# Tuning a nanobody against a STAS domain protein

A tryptophan sits in a loop just past a helix on our target, a STAS domain-containing protein from Peterkaempfera. Nearby lie a histidine, several hydrophobic residues and a few charged side chains. We follow a nanobody (VHH) at this site as mutations are tried, each on the best design so far, called the parent sequence. Nothing here is measured: both the structures and the effects of mutations come from computational prediction.

The target sequence, which may be one domain of the protein: MKTLLRRSAEPPEPVYQDGLLQVVRTGHTGRLALRGDVDASNVNRLAGVLSAEARRPADPQGGPGSLHLELSDLEFMDVGGCRLLVHTALALFGDGERRLVLHGLAPHLRRVMRVVGWDRTPGLDIVLDGPYGFPTPSAH

The starting nanobody, numbered sequentially rather than by an antibody scheme: QVQLQESGGGLVQAGGSLRLSCAASGNISSDSVMGWYRQAPGKEREFVAAILSDDKTVYADSVKGRFTISRDNAKNTVYLQMNSLKPEDTAVYYCASIFDLYWGQGTQVTVSS

A model of the two together, with the target as the first chain:
Amino acid sequence: MKTLLRRSAEPPEPVYQDGLLQVVRTGHTGRLALRGDVDASNVNRLAGVLSAEARRPADPQGGPGSLHLELSDLEFMDVGGCRLLVHTALALFGDGERRLVLHGLAPHLRRVMRVVGWDRTPGLDIVLDGPYGFPTPSAH
Amino acid sequence: QVQLQESGGGLVQAGGSLRLSCAASGNISSDSVMGWYRQAPGKEREFVAAILSDDKTVYADSVKGRFTISRDNAKNTVYLQMNSLKPEDTAVYYCASIFDLYWGQGTQVTVSS
Repeated sequence: MKTLLRRSAEPPEPVYQDGLLQVVRTGHTGRLALRGDVDASNVNRLAGVLSAEARRPADPQGGPGSLHLELSDLEFMDVGGCRLLVHTALALFGDGERRLVLHGLAPHLRRVMRVVGWDRTPGLDIVLDGPYGFPTPSAH
Repeated sequence: QVQLQESGGGLVQAGGSLRLSCAASGNISSDSVMGWYRQAPGKEREFVAAILSDDKTVYADSVKGRFTISRDNAKNTVYLQMNSLKPEDTAVYYCASIFDLYWGQGTQVTVSS
């Protein structure tokens, strides 16, 4: 007598994939994992993916909520990708003060964002969870 | 190379209004996001307002409802209408091409009690 074990639900398909980048919804609407590389070859497509996800309802009877990006498997992102995240955060904040929450942003990208002042973008939250471990002390 | 020139600053009494202008020259990137920042003496530059490439607008909480950013693409000019001014709004106001990191020279706004 065999009992068929039901596998854990995994997202069946990425919401976007090319040779460099994979975007997967993790769990529920408004949470995406980015894996691989963001550069000029895919940044405009990624913009469309983020915009589309931002328009999806957070629950069946609610409007769109905040957008969460899991970036711990993001291996590379150029300055154009950083600009896209800032633009996305501004657009969300201008639409009901929604937030763009970045999880697992690599330390060197956090440094770049701080140097240019983009870490203080309205609506942008850079959280210090995920595989990069403990927060780095704030620079002054 | 982009050059930004602010104008329209000055001295105004609390409750008054000013309109700042920012004329841009040169090529602005296709994802052009223009904005205003301000810096009071001894403080770090802080965000005031931005207008996105699709004309959506974003404001800092401290100015929301009082300030309006707008753009005239034909004149390559961005405006900041500032109403109900408070002494706390006193600062040098800078126009910025946010992603290209170009800044104007600034225009002084002084709001007297």

In the starting model, the nanobody's CDR3 lies against the target's tryptophan, W118, and its surroundings, including helical residues R83, V86 and H87. CDR2 continues along that helix toward L90 and F93. From the nanobody's framework, F47 rests against the target's P122, while K64 forms a salt bridge with the target's E97. All mutations below are in the nanobody.

## I98V

Shortening I98 in CDR3 to valine reduces predicted binding. The isoleucine's backbone hydrogen-bonds to the target's W118, whereas the variant cannot be placed reliably on the target. Valine has the same backbone atoms, so the missing carbon may matter indirectly, by supporting the loop's shape.

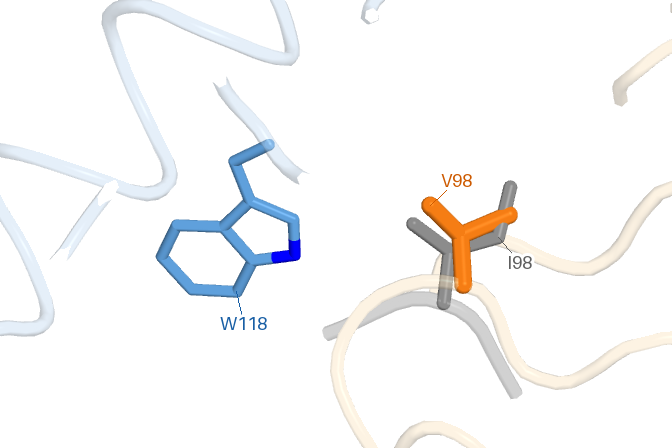
I98V beside the target's W118, with the old side chain in gray, the new one in orange and target residues in blue. In every panel, a dashed line is a polar contact in that particular model; a bond that most other predictions lack is treated as absent in the text.

## L52D

The calculation strongly disfavors L52D in CDR2. Leucine nestles against the target's L90 and A91, and with aspartate no dependable binding arrangement emerges. Putting a short, charged side chain against this nonpolar patch probably costs both close packing and favorable contact with water.

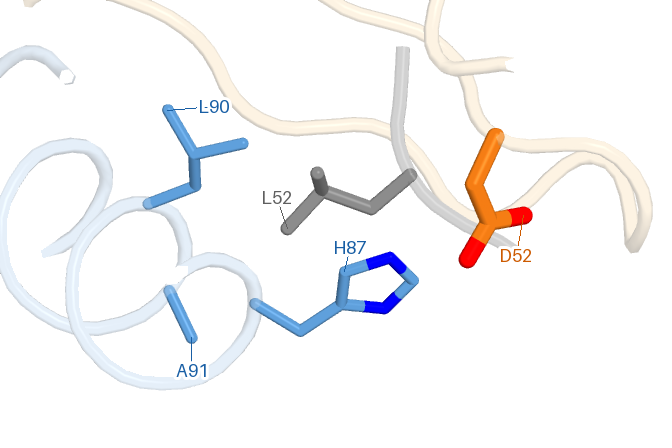
L52D with the target's H87, L90 and A91.

## Y59H

With Y59H in CDR2, predicted binding is essentially unchanged. Tyrosine and histidine both only graze the target's F93, which suggests a peripheral position that accepts either ring. The parent sequence stays as it is.

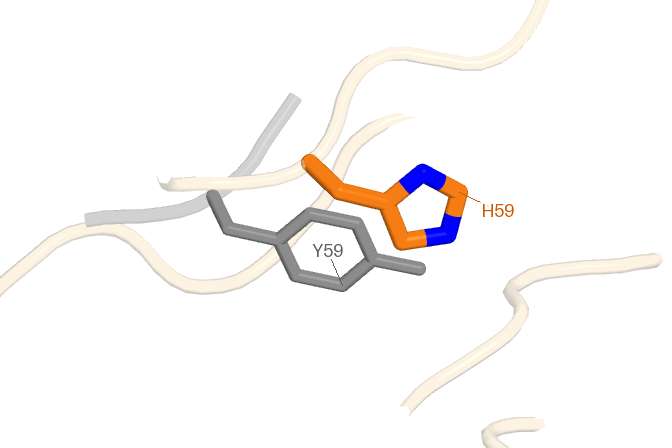
Y59H, with no target residue near enough to be drawn.

## S53E and L101G

Combining S53E in CDR2 with L101G in CDR3 is disfavored by the calculation. In the parent sequence, S53 hydrogen-bonds to the target's H87, and L101 leans on the target's V116 and W118. The variant's placement is uncertain, and this result cannot tell us whether one mutation or the pairing is responsible.

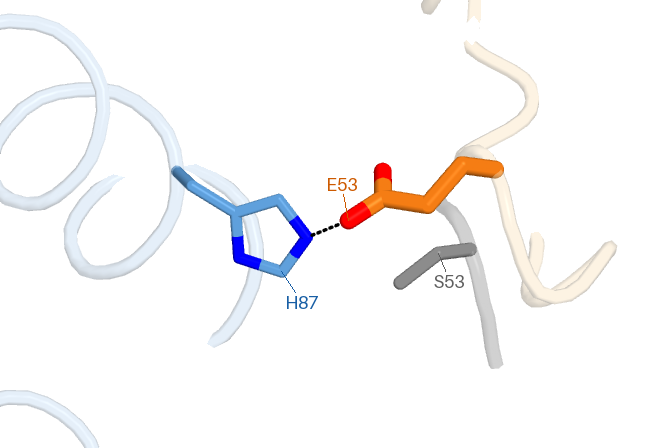
S53E next to the target's H87.

## T57R

T57R in CDR2 leaves predicted binding about level, and it is not kept. Threonine brushes the target's G94, while arginine finds no lasting partner. Elsewhere, the nanobody's F47 gains contact with F93 and its L52 with H87, but its K64 loses the salt bridge to E97 and its F99 loses contact with H87. These shifts may roughly cancel.

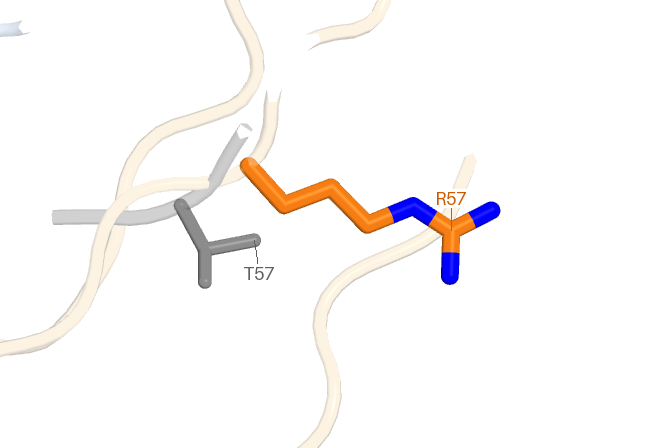
T57R, which has no target residue close enough to show.

## L52I

Predicted binding falls sharply with L52I. Leucine's fit against the target's L90 and A91 gives way to an unreliable model of the complex. Isoleucine is just as large and similarly hydrophobic, but branches closer to the backbone. Taken with L52D, this suggests that the position needs leucine's shape as well as its nonpolar character.

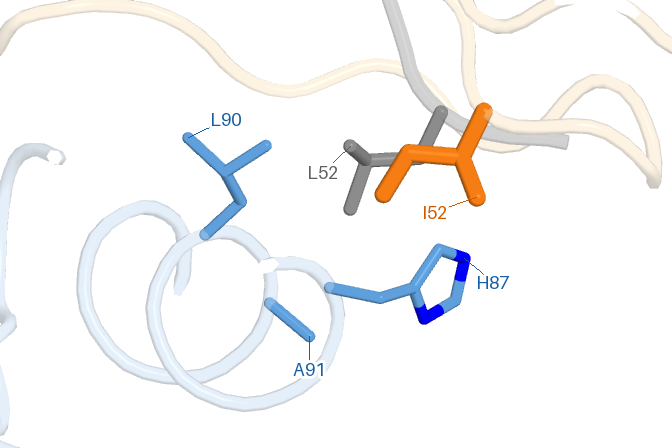
L52I with the target's H87, L90 and A91.

## F99Y

F99Y, which adds a hydroxyl to a CDR3 ring, is heavily disfavored. Phenylalanine sits among the target's R83, V86, H87 and W118, while the tyrosine variant has no trustworthy position on the target. The pocket may lack room for the hydroxyl, or a partner to hydrogen-bond with it.

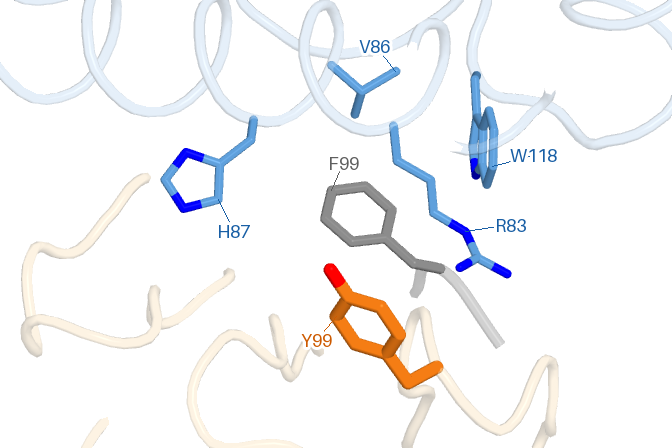
F99Y laid onto the parent sequence's pose, with the target's R83, V86, H87 and W118.

## F99H

F99H also lowers predicted binding, though less severely. Phenylalanine's contacts with the target's R83, V86, H87 and W118 again give way to an uncertain complex. Histidine is smaller, so crowding is unlikely to explain both results, and a dislike of polar groups here fits better.

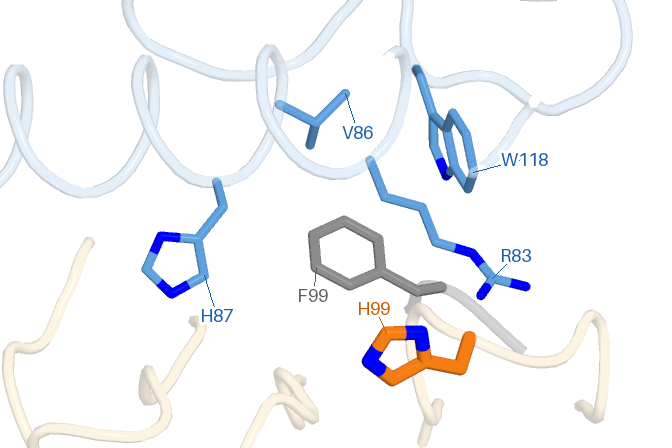
F99H overlaid on the parent sequence's pose, among the target's R83, V86, H87 and W118.

## I98G

Removing the side chain with I98G greatly reduces predicted binding. The backbone hydrogen bond to the target's W118 can no longer be assessed, because the variant has no convincing bound arrangement. Glycine does more harm than valine did, consistent with isoleucine's bulk helping to hold CDR3 in place.

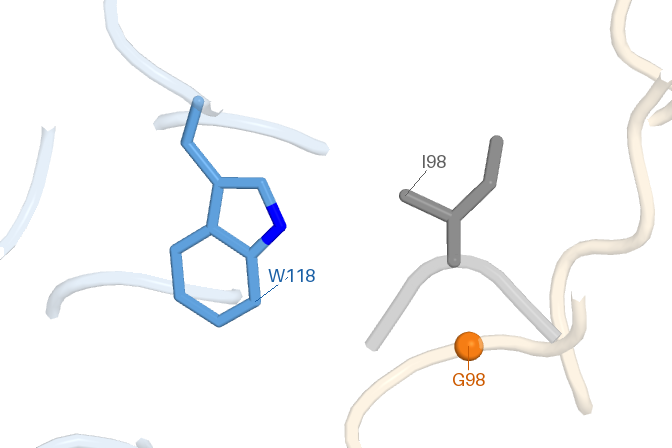
I98G placed on the parent sequence's pose, beside the target's W118.

## D54E and F99L

The calculation favors D54E in CDR2 together with F99L in CDR3, and this variant becomes the parent sequence. Neither residue at position 54 makes consistent contact with the target. L99 keeps phenylalanine's contacts with the target's R83, V86 and H87, gives up W118, and adds a hydrogen bond from its backbone to R83. The nanobody's V58 also loses contact with L90.

A smaller nonpolar side chain may let the backbone settle closer to the helix. That makes F99L the more tempting explanation, but neither mutation is tested alone.

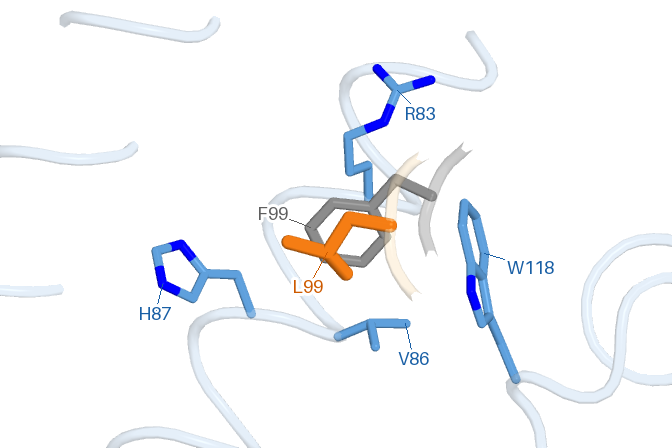
F99L with the target's R83, V86, H87 and W118.

## K56N and L101Y

Pairing K56N in CDR2 with L101Y in CDR3 cuts predicted binding substantially. K56 has no persistent target partner in the parent sequence, while L101 lies against the target's V116 and W118. The variant's placement is unresolved. Tyrosine could be too bulky there, although K56N may also contribute.

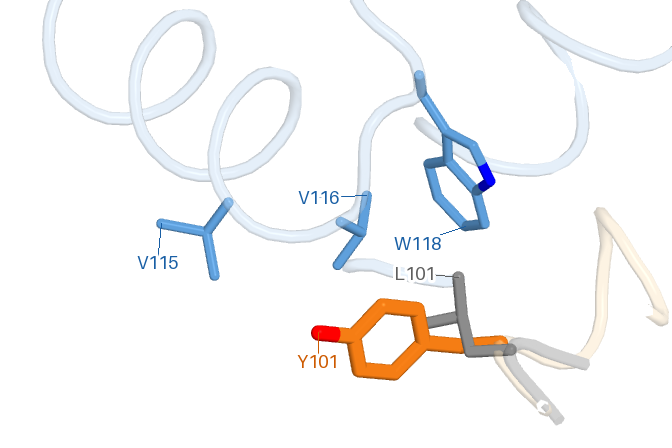
L101Y near the target's V115, V116 and W118.

## S53E

On its own, in the updated parent sequence, S53E improves predicted binding and is carried forward. By this stage serine no longer holds a steady contact, and glutamate restores a hydrogen bond to the target's H87. Its longer reach and hydrogen-bond-accepting carboxylate plausibly suit the histidine. The earlier variant containing S53E had both a second mutation and a different background, so the results need not conflict.

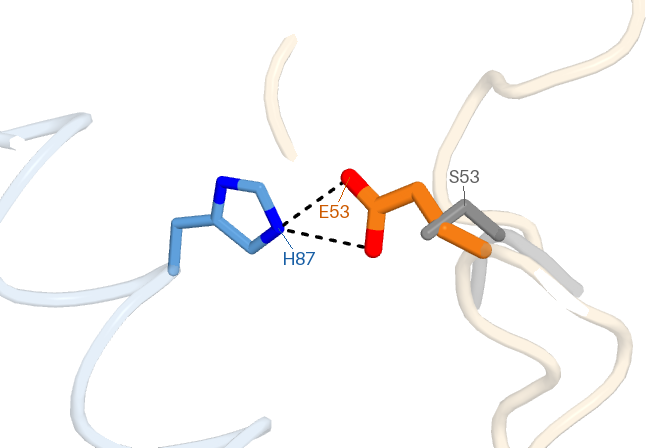
S53E, as a single mutation, beside the target's H87.

## V33P

V33P in CDR1 is favored and joins the parent sequence. Valine only skims the target's H87 and L90, whereas proline sits firmly against L90. Other contacts appear too: the nanobody's E44 meets R120, its E53 lies closer against H87, and its I98 reaches L90. Proline restricts the backbone, which may help seat the surrounding surface.

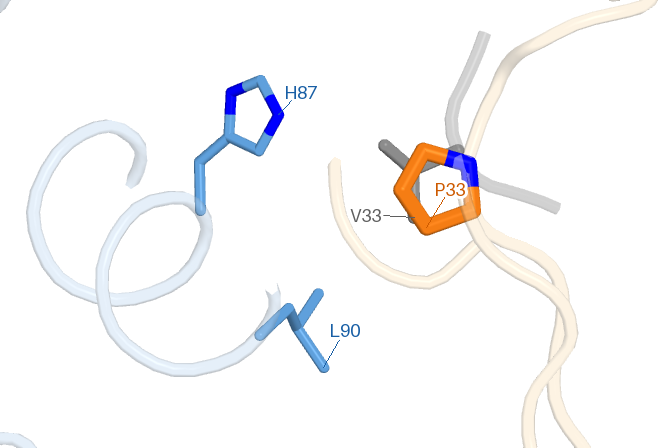
V33P with the target's H87 and L90.

## P33L

Replacing that proline through P33L brings a large drop in predicted binding. Both residues lie against the target's L90, so the contacts do not explain the loss. Since proline also outperforms valine, its compact ring or backbone constraint may matter more than hydrophobicity.

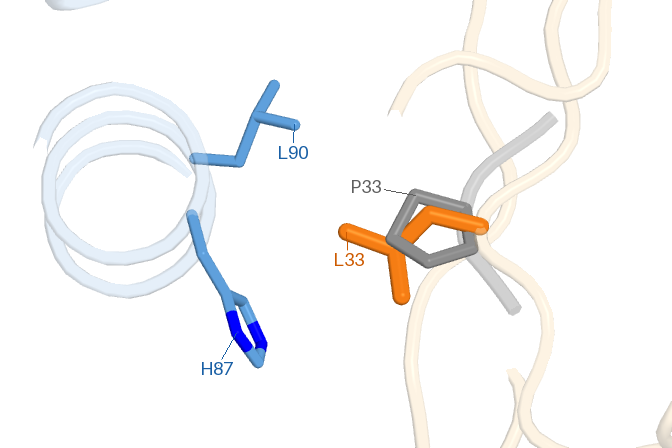
P33L with the target's H87 and L90.

## L101G

Predicted binding improves with L101G alone, which enters the parent sequence. Glycine retains only a faint touch of leucine's contacts with the target's V116 and W118. However, the nanobody's framework residue W103 now hydrogen-bonds to the backbone of V116 and rests against the target's G117.

Removing the side chain may let W103 approach. The parent sequence now contains both mutations that were disfavored together in the starting design, so that benefit appears to depend on the changes made in between.

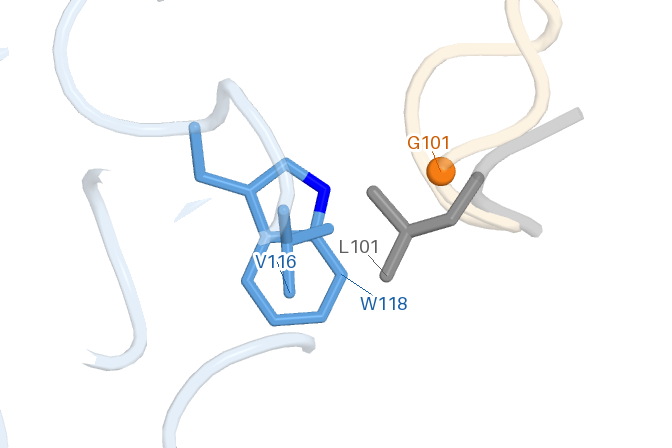
L101G beside the target's V116 and W118.

## E53F and L99T

E53F in CDR2 combined with L99T in CDR3 is strongly disfavored. F53 loses glutamate's hydrogen bond and close contact with the target's H87. T99 still touches H87, but loses leucine's contacts with the target's R83 and V86, including the backbone hydrogen bond. Either mutation could account for the decline, and neither is kept.

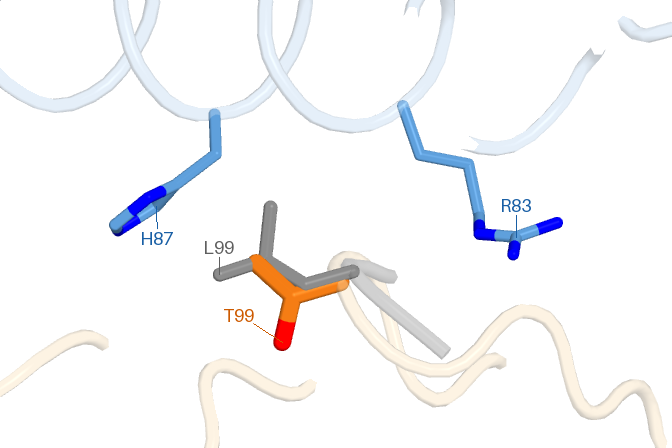
L99T with the target's R83 and H87, showing the old binder laid onto the new pose.

## The resulting design

The best design carries V33P, S53E, D54E, F99L and L101G. Its predicted binding is much better than the starting nanobody's, and its interface is modelled with confidence.

Its sequence is: QVQLQESGGGLVQAGGSLRLSCAASGNISSDSPMGWYRQAPGKEREFVAAILEEDKTVYADSVKGRFTISRDNAKNTVYLQMNSLKPEDTAVYYCASILDGYWGQGTQVTVSS

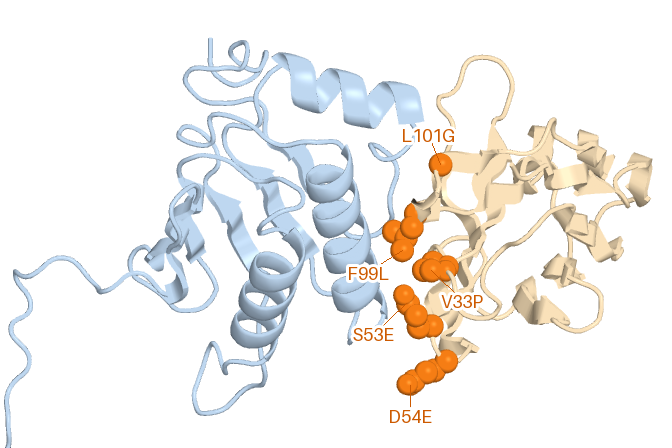
The whole final complex, with the target in pale blue, the nanobody in pale orange and side chains that differ from the start as orange spheres.

## What this target wants from a binder

Along the target's helix, the predictions favor closely fitted nonpolar side chains. The nanobody's P33, L52 and I98 gather around L90, while its L99 meets R83, V86 and H87. Glutamate at position 53 supplies a polar partner for H87.

Around the target's tryptophan, the models favor backbone hydrogen bonds and room to approach. The nanobody's I98 bonds to W118, and glycine at position 101 appears to let its W103 reach V116 and G117, though only in the later background. The framework also contributes: the nanobody's Y37 and F47 contact R120 and P122 respectively, and its E44 and K64 form salt bridges with R120 and E97. In CDR2, K56 ends up bonded to the backbone of the target's G94, and V58 lies against F93.

The predictions argue against charge or altered branching at nanobody position 52, shrinking position 98, polar rings at position 99 and leucine at position 33. Positions 57 and 59 tolerate the substitutions tried. Overall, the calculation favors a precise fit over extra bulk.